The surface of the target that the binder covers is a long, mostly helical face, greasy along much of its length, edged with charged residues and interrupted by a polar loop. The target is an Ead/Ea22-like family protein, and the chain shown may be one domain of it. No binding was measured for anything described here: structures and outcomes alike are computed.

Target sequence: MTDHAELRRVAALAHPDAEWFIARNLDHPNIDKPAASFIATATPKTVLALLDEIDRLKAENDRLRQGMKGDYDIDAWLDWSKEKERIKAENDALRGSLQAVQAEVDGNLRPLTRDLVNMVSGLKNGSHPNDIYEHCDEIERIIGAALEGGVR

Starting binder sequence: PDIFDRLFDVLERIVRELLRGLKSSDDDDDSDLVRAIREVIRYLIRIQFFIRDIIRRRRRRRRSDRRRRRRRR

Structure prediction before any mutation:
């Protein structure tokens, strides 16, 4: 019996995007665990799952179009209605996640970045402290624009 | 807890929230919401590398000071 978890692990390591997830030559012990967990969960598994789901839905879309070409069917109408409710619930979940992230950035991340900048004020060369502020600003701009949705 | 531990804990919580949203997302949804989540993740990774770079520089600086005190035979 082939273990699907084993196949998933191998595929994630071989995927081109996995290289940017792997920590480059980390030697700080306190970073390795959280950074590895963050990197491993952020992209390859989600991308693979999304690609599989896209293929499944294309096939289902084709099936629904075939049914509408022939005769209308009450079961098909009910399935369509349930699908619309599922899409709305998923949109609401996406918006809820973005709102929770916005609260975390405002309440926790920004104050910590200020503490970090104060700590490194004596370091020379390398990343400027203001870069981390700009990243926080971009995160909030992106979330704010997405939550506006262009709808009034 | 150490400031670096607190920073990574916050980043991990944020990523988990974003992935939770993506998991409940339907399918070939290429909406502005999904795109926004992907872009936020990219900026979180930049913040993580910024923090790791700071930690590496502080460790290299300490190692360099110890090695400079090595002398001839």
């Amino acid at each position: 019996m082939t273990d699907h978890a084993e196949l998933r692990r191998v595929a994630a390591l071989a995927h081109p995007d996995a290289e940017w997830f792997i920590a480059r030559n980390l030697d700080h012990p306190n970073i390795d665990k959280p950074a590895a967990s963050f990197i491993a969960t952020a992209t390859p598994k989600t991308v693979l799952a999304l690609l599989d789901e896209i293929d499944r839905l294309k096939a289902e879309n084709d099936r629904l179009r075939q049914g509408m070409k022939g005769d209308y069917d009450i079961d098909a109408w009910l399935d369509w209605s349930k699908e619309k409710e599922r899409i709305k619930a998923e949109n609401d979940a996406l918006r809820g996640s973005l709102q929770a992230v916005q609260a975390e950035v405002d309440g926790n991340l920004r104050p910590l970045t200020r503490d970090l900048v104060n700590m490194v004020s004596g370091l020379k060369n390398g990343s400027h402290p203001n870069d981390i502020y700009e990243h926080c600003d971009e995160i909030e701009r992106i979330i704010g624009a997405a939550l506006e949705g262009g709808v009034r | 807890p150490d400031i670096f531990d607190r920073l990574f804990d916050v980043l991990e919580r944020i990523v988990r929230e974003l992935l939770r949203g993506l998991k409940s997302s339907d399918d070939d949804d290429d909406s502005d919401l999904v795109r926004a989540i992907r872009e936020v993740i990219r900026y979180l990774i930049r913040i993580q590398f910024f923090i790791r770079d700071i930690i590496r520089r502080r460790r290299r600086r300490r190692r360099s000071d110890r090695r400079r005190r090595r002398r001839r035979r």

The binder is a 73-residue minibinder of two helices joined by a short loop. In the starting model, helix 1 ran along the target's L94 to M119 stretch: I3 and F4 sat against L116 and M119, I14 against V101 and E104, and R13 formed a salt bridge with E104. Helix 2 placed L33 near N91, L94, R95 and A146, V40 and Y43 against the target's I139 and I142, and F50 against L116, H128 and I132. This design was the first running best.

Trial 1 was Y43F, in the middle of helix 2. What Y43F did, basically, was reduce predicted binding. Y43 had packed against the target's H135, E138, I139 and I142. The model gave no reliable placement for F43, so its new contacts are unknown. The mutation removed only a hydroxyl, which suggests that this polar group mattered beside H135 and E138. The running best was unchanged.

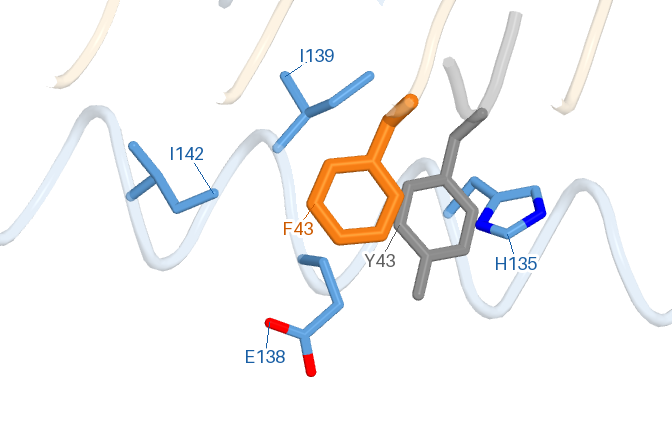
Y43F in close-up, with the old side chain gray, the new one orange, and the target's H135, E138, I139 and I142 blue. The close-ups each come from a single predicted structure, whose polar contacts are dashed; some don't hold up in repeat predictions, and the text doesn't count them.

Trial 2 was I3N+R6M+L18N, all on helix 1. In silico, the variant's predicted affinity declined greatly relative to the running best. I3 had packed on the target's D115, L116 and M119, R6 on L112, and L18 on V101; none of the replacements was placed with confidence. Two of the three mutations put polar asparagine where greasy side chains had met the target, a likely cost, though the set cannot say which mutation did the harm. The running best stayed in place.

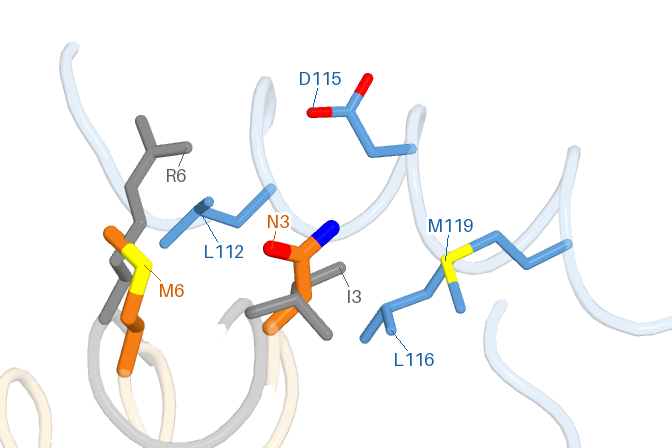
I3N and R6M in close-up, with the target's L112, D115, L116 and M119.

Trial 3 was V40F+I45W+R57Q, spread along helix 2. Predicted affinity after V40F+I45W+R57Q stood far below that of the running best. V40 had nestled against the target's I139, I142 and I143, and R57 had packed on G126, while I45 had no lasting contact. The new side chains could not be located reliably. Phenylalanine is much bulkier than valine and may have crowded the isoleucines, but the three effects were not separated. The set was not carried forward.

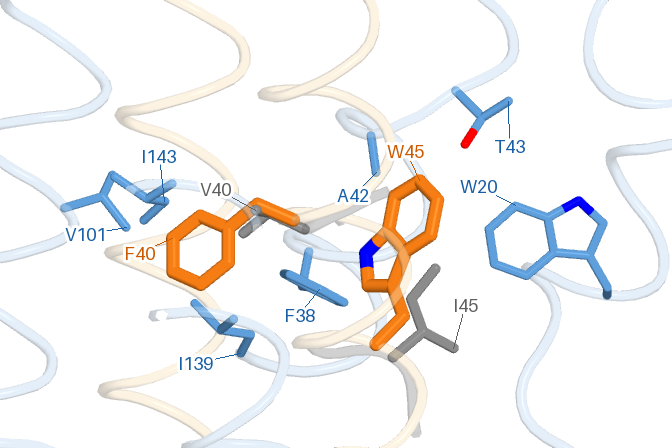
V40F and I45W laid onto the earlier design's pose, with the target's W20, F38, A42, T43, V101, I139 and I143.

Trial 4 was D26F, in the loop between the helices. What D26F produced, where the target is concerned, was essentially unaltered predicted binding. D26 had made only marginal contact with the target's E90. After a shift in the modelled pose, F26 formed a hydrogen bond to E90 through its backbone. Because the new ring itself gained no steady packing, the exchange plausibly brought little. The running best remained as it was.

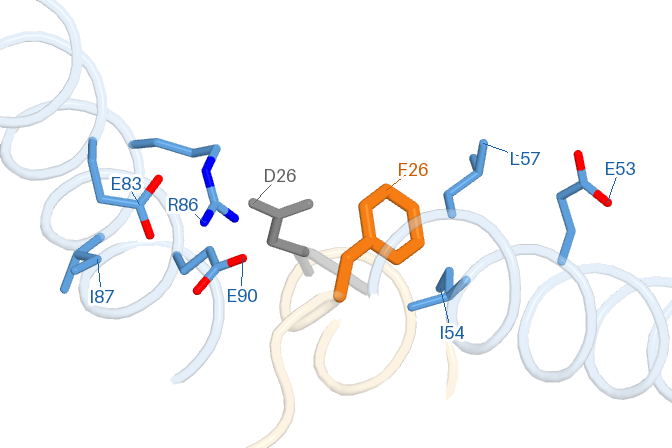
D26F in close-up, with the target's E53, I54, L57, E83, R86, I87 and E90.

Trial 5 was F49L, on helix 2. Record — substitution F49L; predicted standing against the running best: about level. Neither F49 nor L49 held a lasting contact with the target, although the modelled pose moved. A position with no steady role at the interface would be expected to tolerate such a swap. The running best was kept.

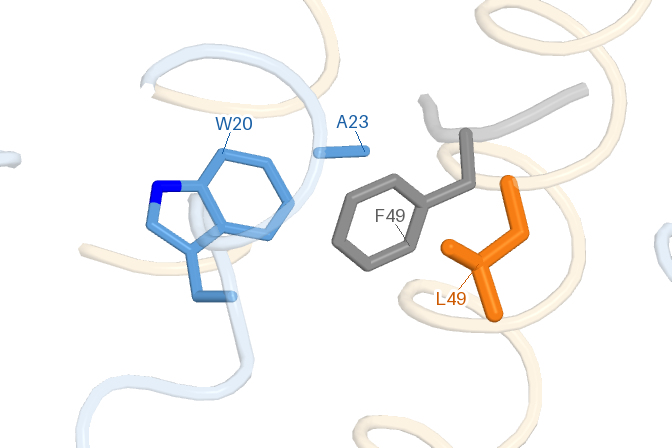
F49L in close-up, with the target's W20 and A23.

Trial 6 was I47V, one helical turn beyond Y43. Binding of the binder after I47V was predicted to be worse than that of the running best. I47 had packed on the target's I132 and H135; V47 had no dependable modelled position. Valine is greasy too but smaller, so the likeliest loss is some filling of the space beside I132. I47 was retained.

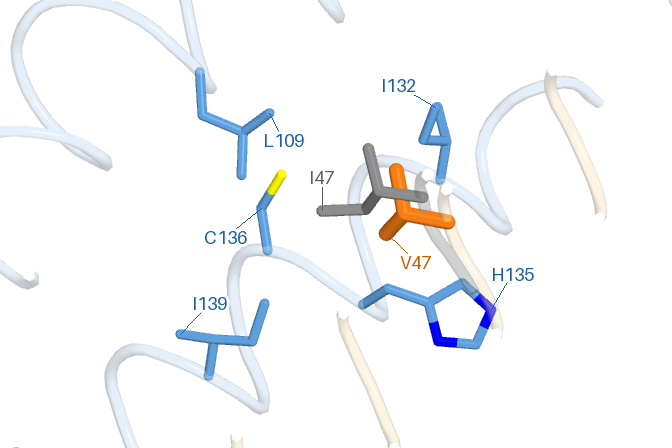
I47V in close-up, with the target's L109, I132, H135, C136 and I139.

Trial 7 was R58A, towards the far end of helix 2. What R58A did, basically, was weaken predicted binding. R58 had lain against the target's L123, and A58 kept only a trace of that contact as the pose shifted. Alanine is far shorter than arginine, which probably explains the lost reach. The running best kept R58.

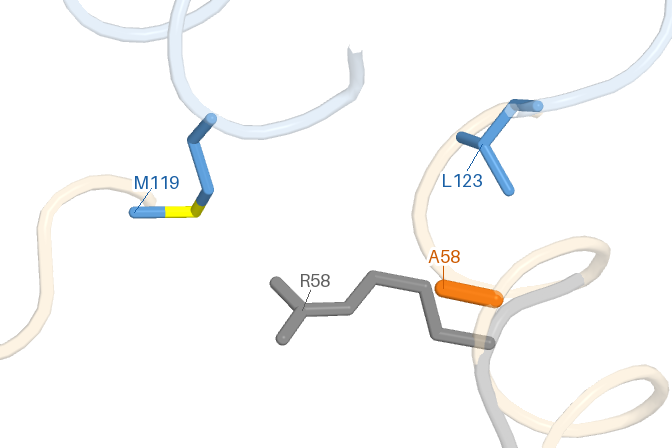
R58A in close-up, with the target's M119 and L123.

Trial 8 was V40Y+R58S+R59N, again on helix 2. In silico, predicted affinity fell far below that of the running best. V40 had packed on the target's I139, I142 and I143, and R58 on L123; R59 had touched nothing steadily. The model was unsure of all three replacements. Tyrosine brought bulk and polarity to a greasy contact, while serine shortened R58, so either could have contributed. The set was dropped.

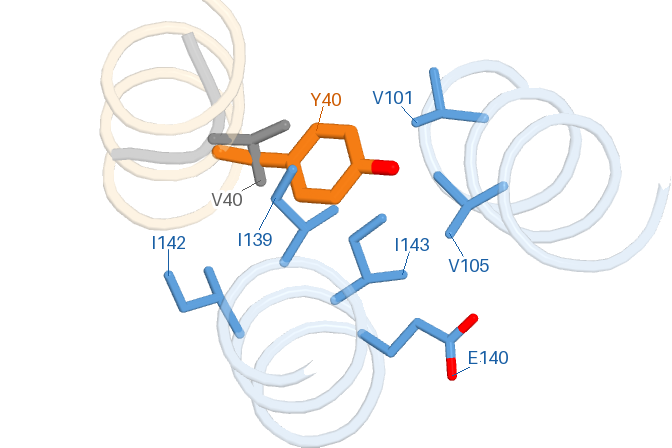
V40Y laid onto the earlier design's pose, with the target's V101, V105, I139, E140, I142 and I143.

Trial 9 was I14F+D32E+R52I, the first on helix 1 and the others on helix 2. Predicted affinity after I14F+D32E+R52I stood far below that of the running best. I14 had packed on the target's V101 and E104, D32 had only grazed A146, and R52 had made no stable contact. No trustworthy placement emerged for the new residues. The larger ring at position 14 is one possible cause, but the combination leaves it unproven. The running best did not change.

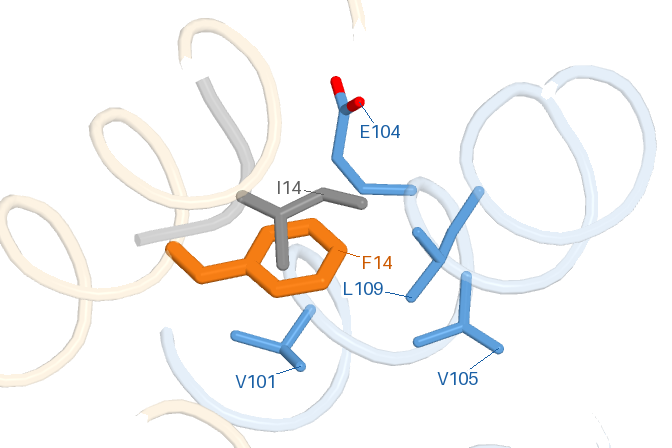
I14F in close-up, with the target's V101, E104, V105 and L109.

Trial 10 was V34F, near the start of helix 2. What V34F produced, where the target is concerned, was weaker predicted binding. V34 had packed on the target's L94, and the model could not settle F34. Both side chains are greasy, so the added size is the more likely problem. V34 stayed in the running best.

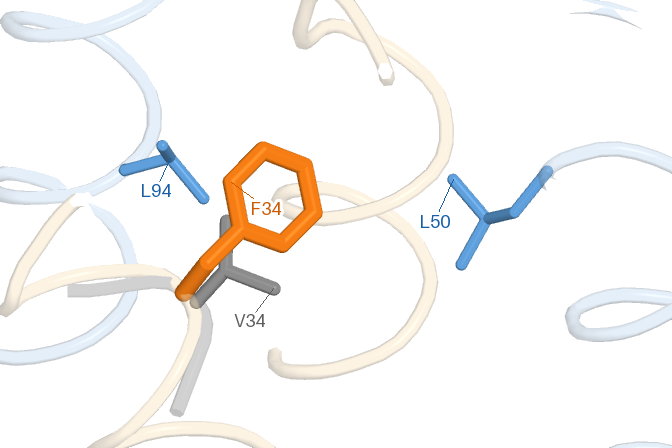
V34F laid onto the earlier design's pose, with the target's L50 and L94.

Trial 11 was S25K+A36F+I55F, one mutation in the loop and two on helix 2. Record — substitution set S25K+A36F+I55F; predicted standing against the running best: far below it. S25 had packed on the target's L94, A36 had lightly brushed I142 and A146, and I55 had lacked a steady partner. The replacements were not modelled with confidence. A36F added the most bulk near the target and may have clashed there, though nothing isolates it. The set was not adopted.

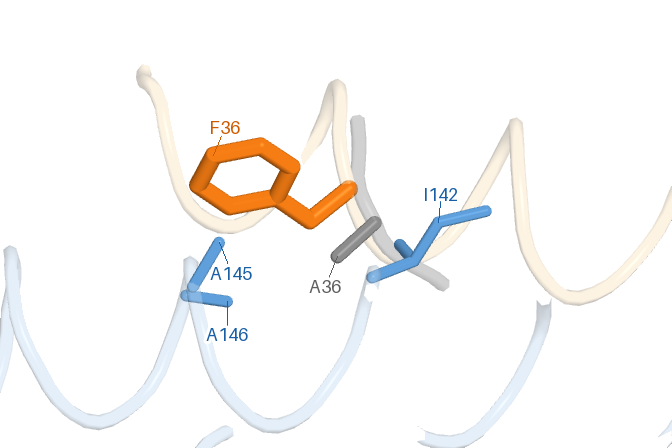
A36F in close-up, with the target's I142, A145 and A146.

Trial 12 was V10L+R52H+R57F, the first on helix 1 and the others on helix 2. Binding of the binder after V10L+R52H+R57F was predicted to be about on par with that of the running best. L10 kept V10's contacts with the target's N108 and L109 and added E104. H52 made slight contact with the target's I39, and F57 packed on L123 where R57 had packed on G126. The pose shifted, and the binder's L11 lost L109. Gains and losses may have cancelled. None of the three was carried forward.

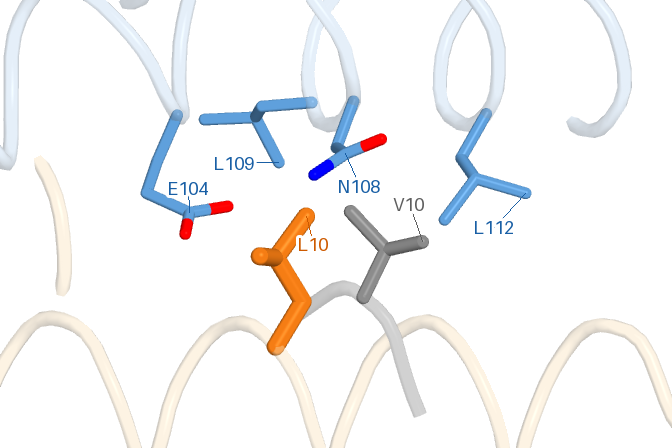
V10L in close-up, with the target's E104, N108, L109 and L112.

Trial 13 was F50I, on helix 2 near the target's loop. What F50I did, basically, was boost predicted binding. F50 had packed on the target's L116, H128 and I132; I50 kept I132 and took up S127 and D131 instead of the other two. As the pose shifted, D53 gained a side-chain hydrogen bond to the backbone of S127, and I54 packed on P129. Some contacts were lost: L7 with L116, V40 with I142, and L44 with I139. The smaller side chain may have let this end of the helix settle closer to the loop. F50I became the running best.

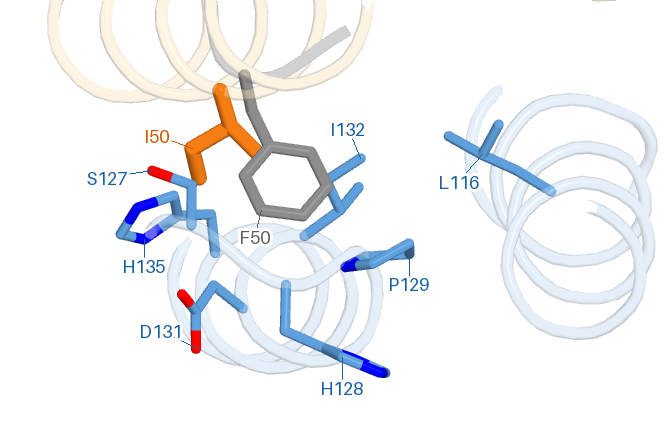
F50I in close-up, with the target's L116, S127, H128, P129, D131, I132 and H135.

Trial 14 was L33F, at the start of helix 2, on the background carrying F50I. In silico, the L33F variant's predicted affinity declined relative to the running best. L33 had packed on the target's N91, L94, R95 and A146. F33 kept all four and added L98 and G150, but the pose shifted and the binder's I37 lost its packing on L98. The bulkier ring perhaps gained its contacts at its neighbour's expense. L33 was kept.

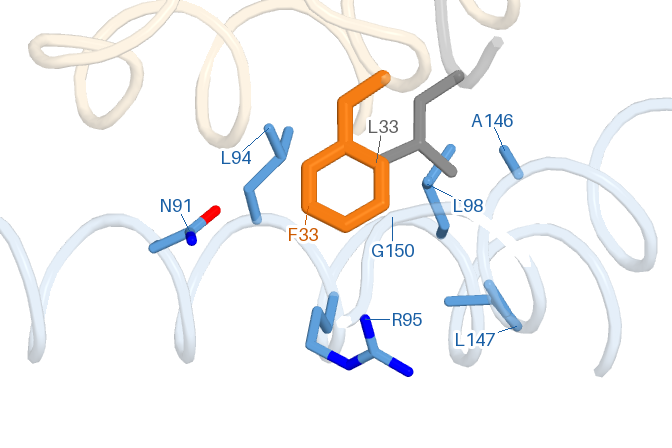
L33F in close-up, with the target's N91, L94, R95, L98, A146, L147 and G150.

Trial 15 was G21A+I37N+R66I: the end of helix 1, one turn beyond L33 on helix 2, and the far tail. Predicted affinity after G21A+I37N+R66I stood above that of the running best. G21 had bonded to the target's S97 through its backbone; A21 packed on L94 instead. I37 had packed on L98; N37 kept that contact, packed on L94, and made side-chain hydrogen bonds to S97 and to the backbone of L94. Position 66 had no steady contact before or after. E17 exchanged its backbone bond to S97 and its packing on A100 for packing on S97. L18 also reached S97, L44 regained I139, and V10 lost L109. The polar asparagine suits S97 and may have helped, but the trial does not separate the three mutations. All three joined F50I in the new running best.

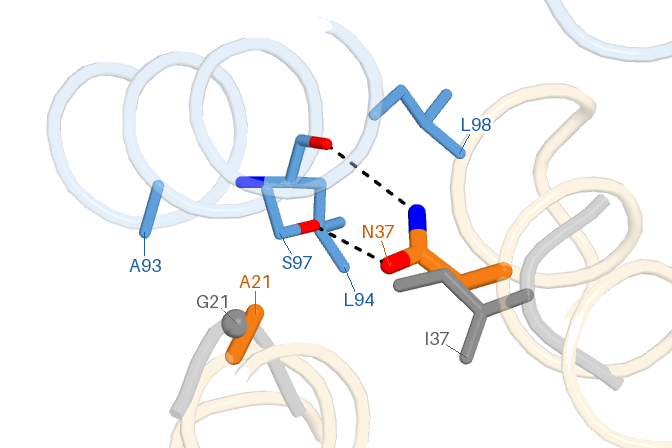
I37N and G21A in close-up, with the target's A93, L94, S97 and L98.

Trial 16 was L33T, on this updated background. What L33T produced, where the target is concerned, was far weaker predicted binding. L33 had packed on the target's N91, L94 and R95; T33 only skimmed L94, R95 and L98. Other contacts went too: L18 with S97, A21 with L94, and N37's bond to the backbone of L94. Threonine is smaller and more polar than leucine, which probably left the greasy contact poorly filled. The mutation was not kept.

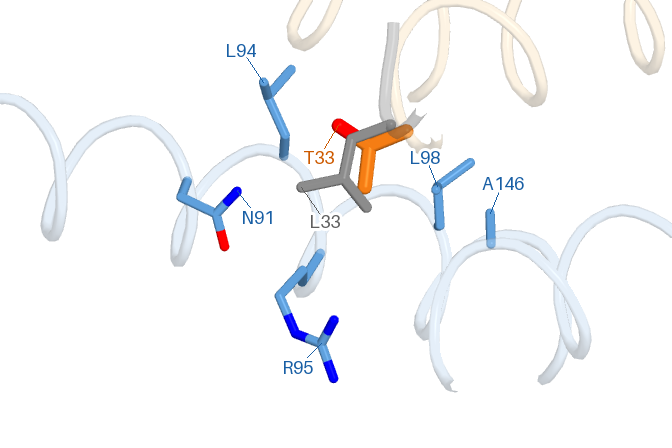
L33T in close-up, with the target's N91, L94, R95, L98 and A146.

The overall best was therefore the design from trial 15, carrying G21A, I37N, F50I and R66I, and predicted to bind far better than the start.

Final binder sequence: PDIFDRLFDVLERIVRELLRALKSSDDDDDSDLVRANREVIRYLIRIQFIIRDIIRRRRRRRRSDIRRRRRRR

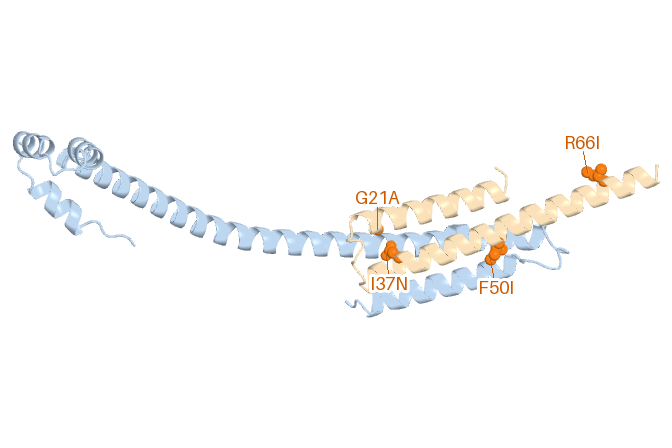
The whole final complex, with the target pale blue, the binder pale orange, and the side chains that differ from the start shown as orange spheres.

What this target wants from a binder, as far as the predictions favor anything, is a greasy seam of well-sized side chains with polar groups at particular points. On helix 2, position 33 favored leucine: phenylalanine was predicted worse and threonine far worse. Position 47 favored isoleucine over valine, and position 34 valine over phenylalanine. Position 43 favored tyrosine, hydroxyl included, beside the target's H135 and E138. At position 50, isoleucine was favored over phenylalanine next to I132 and the loop. Valine at position 40 looks best left alone, although its aromatic replacements failed only in company.

Polar partners belong near S97, where N37 fits, and near S127, where D53 bonds. Long arginines also serve the loop: R58 was predicted better than alanine, and in the final model the side chains of R57 and R61 bond to loop backbone. R57 is not clearly essential, since R57F sat in a set that broke even. On helix 1, I3, F4, I14 and L18 supply greasy contacts and R13 pairs with the target's E104; asparagine at positions 3 and 18 is best avoided, with the caution that those two mutations were tried only together and alongside R6M. Positions 26 and 49 appear tolerant. The main things to avoid are extra bulk where the fit is already close, and short or polar side chains where the target offers leucine, isoleucine or valine.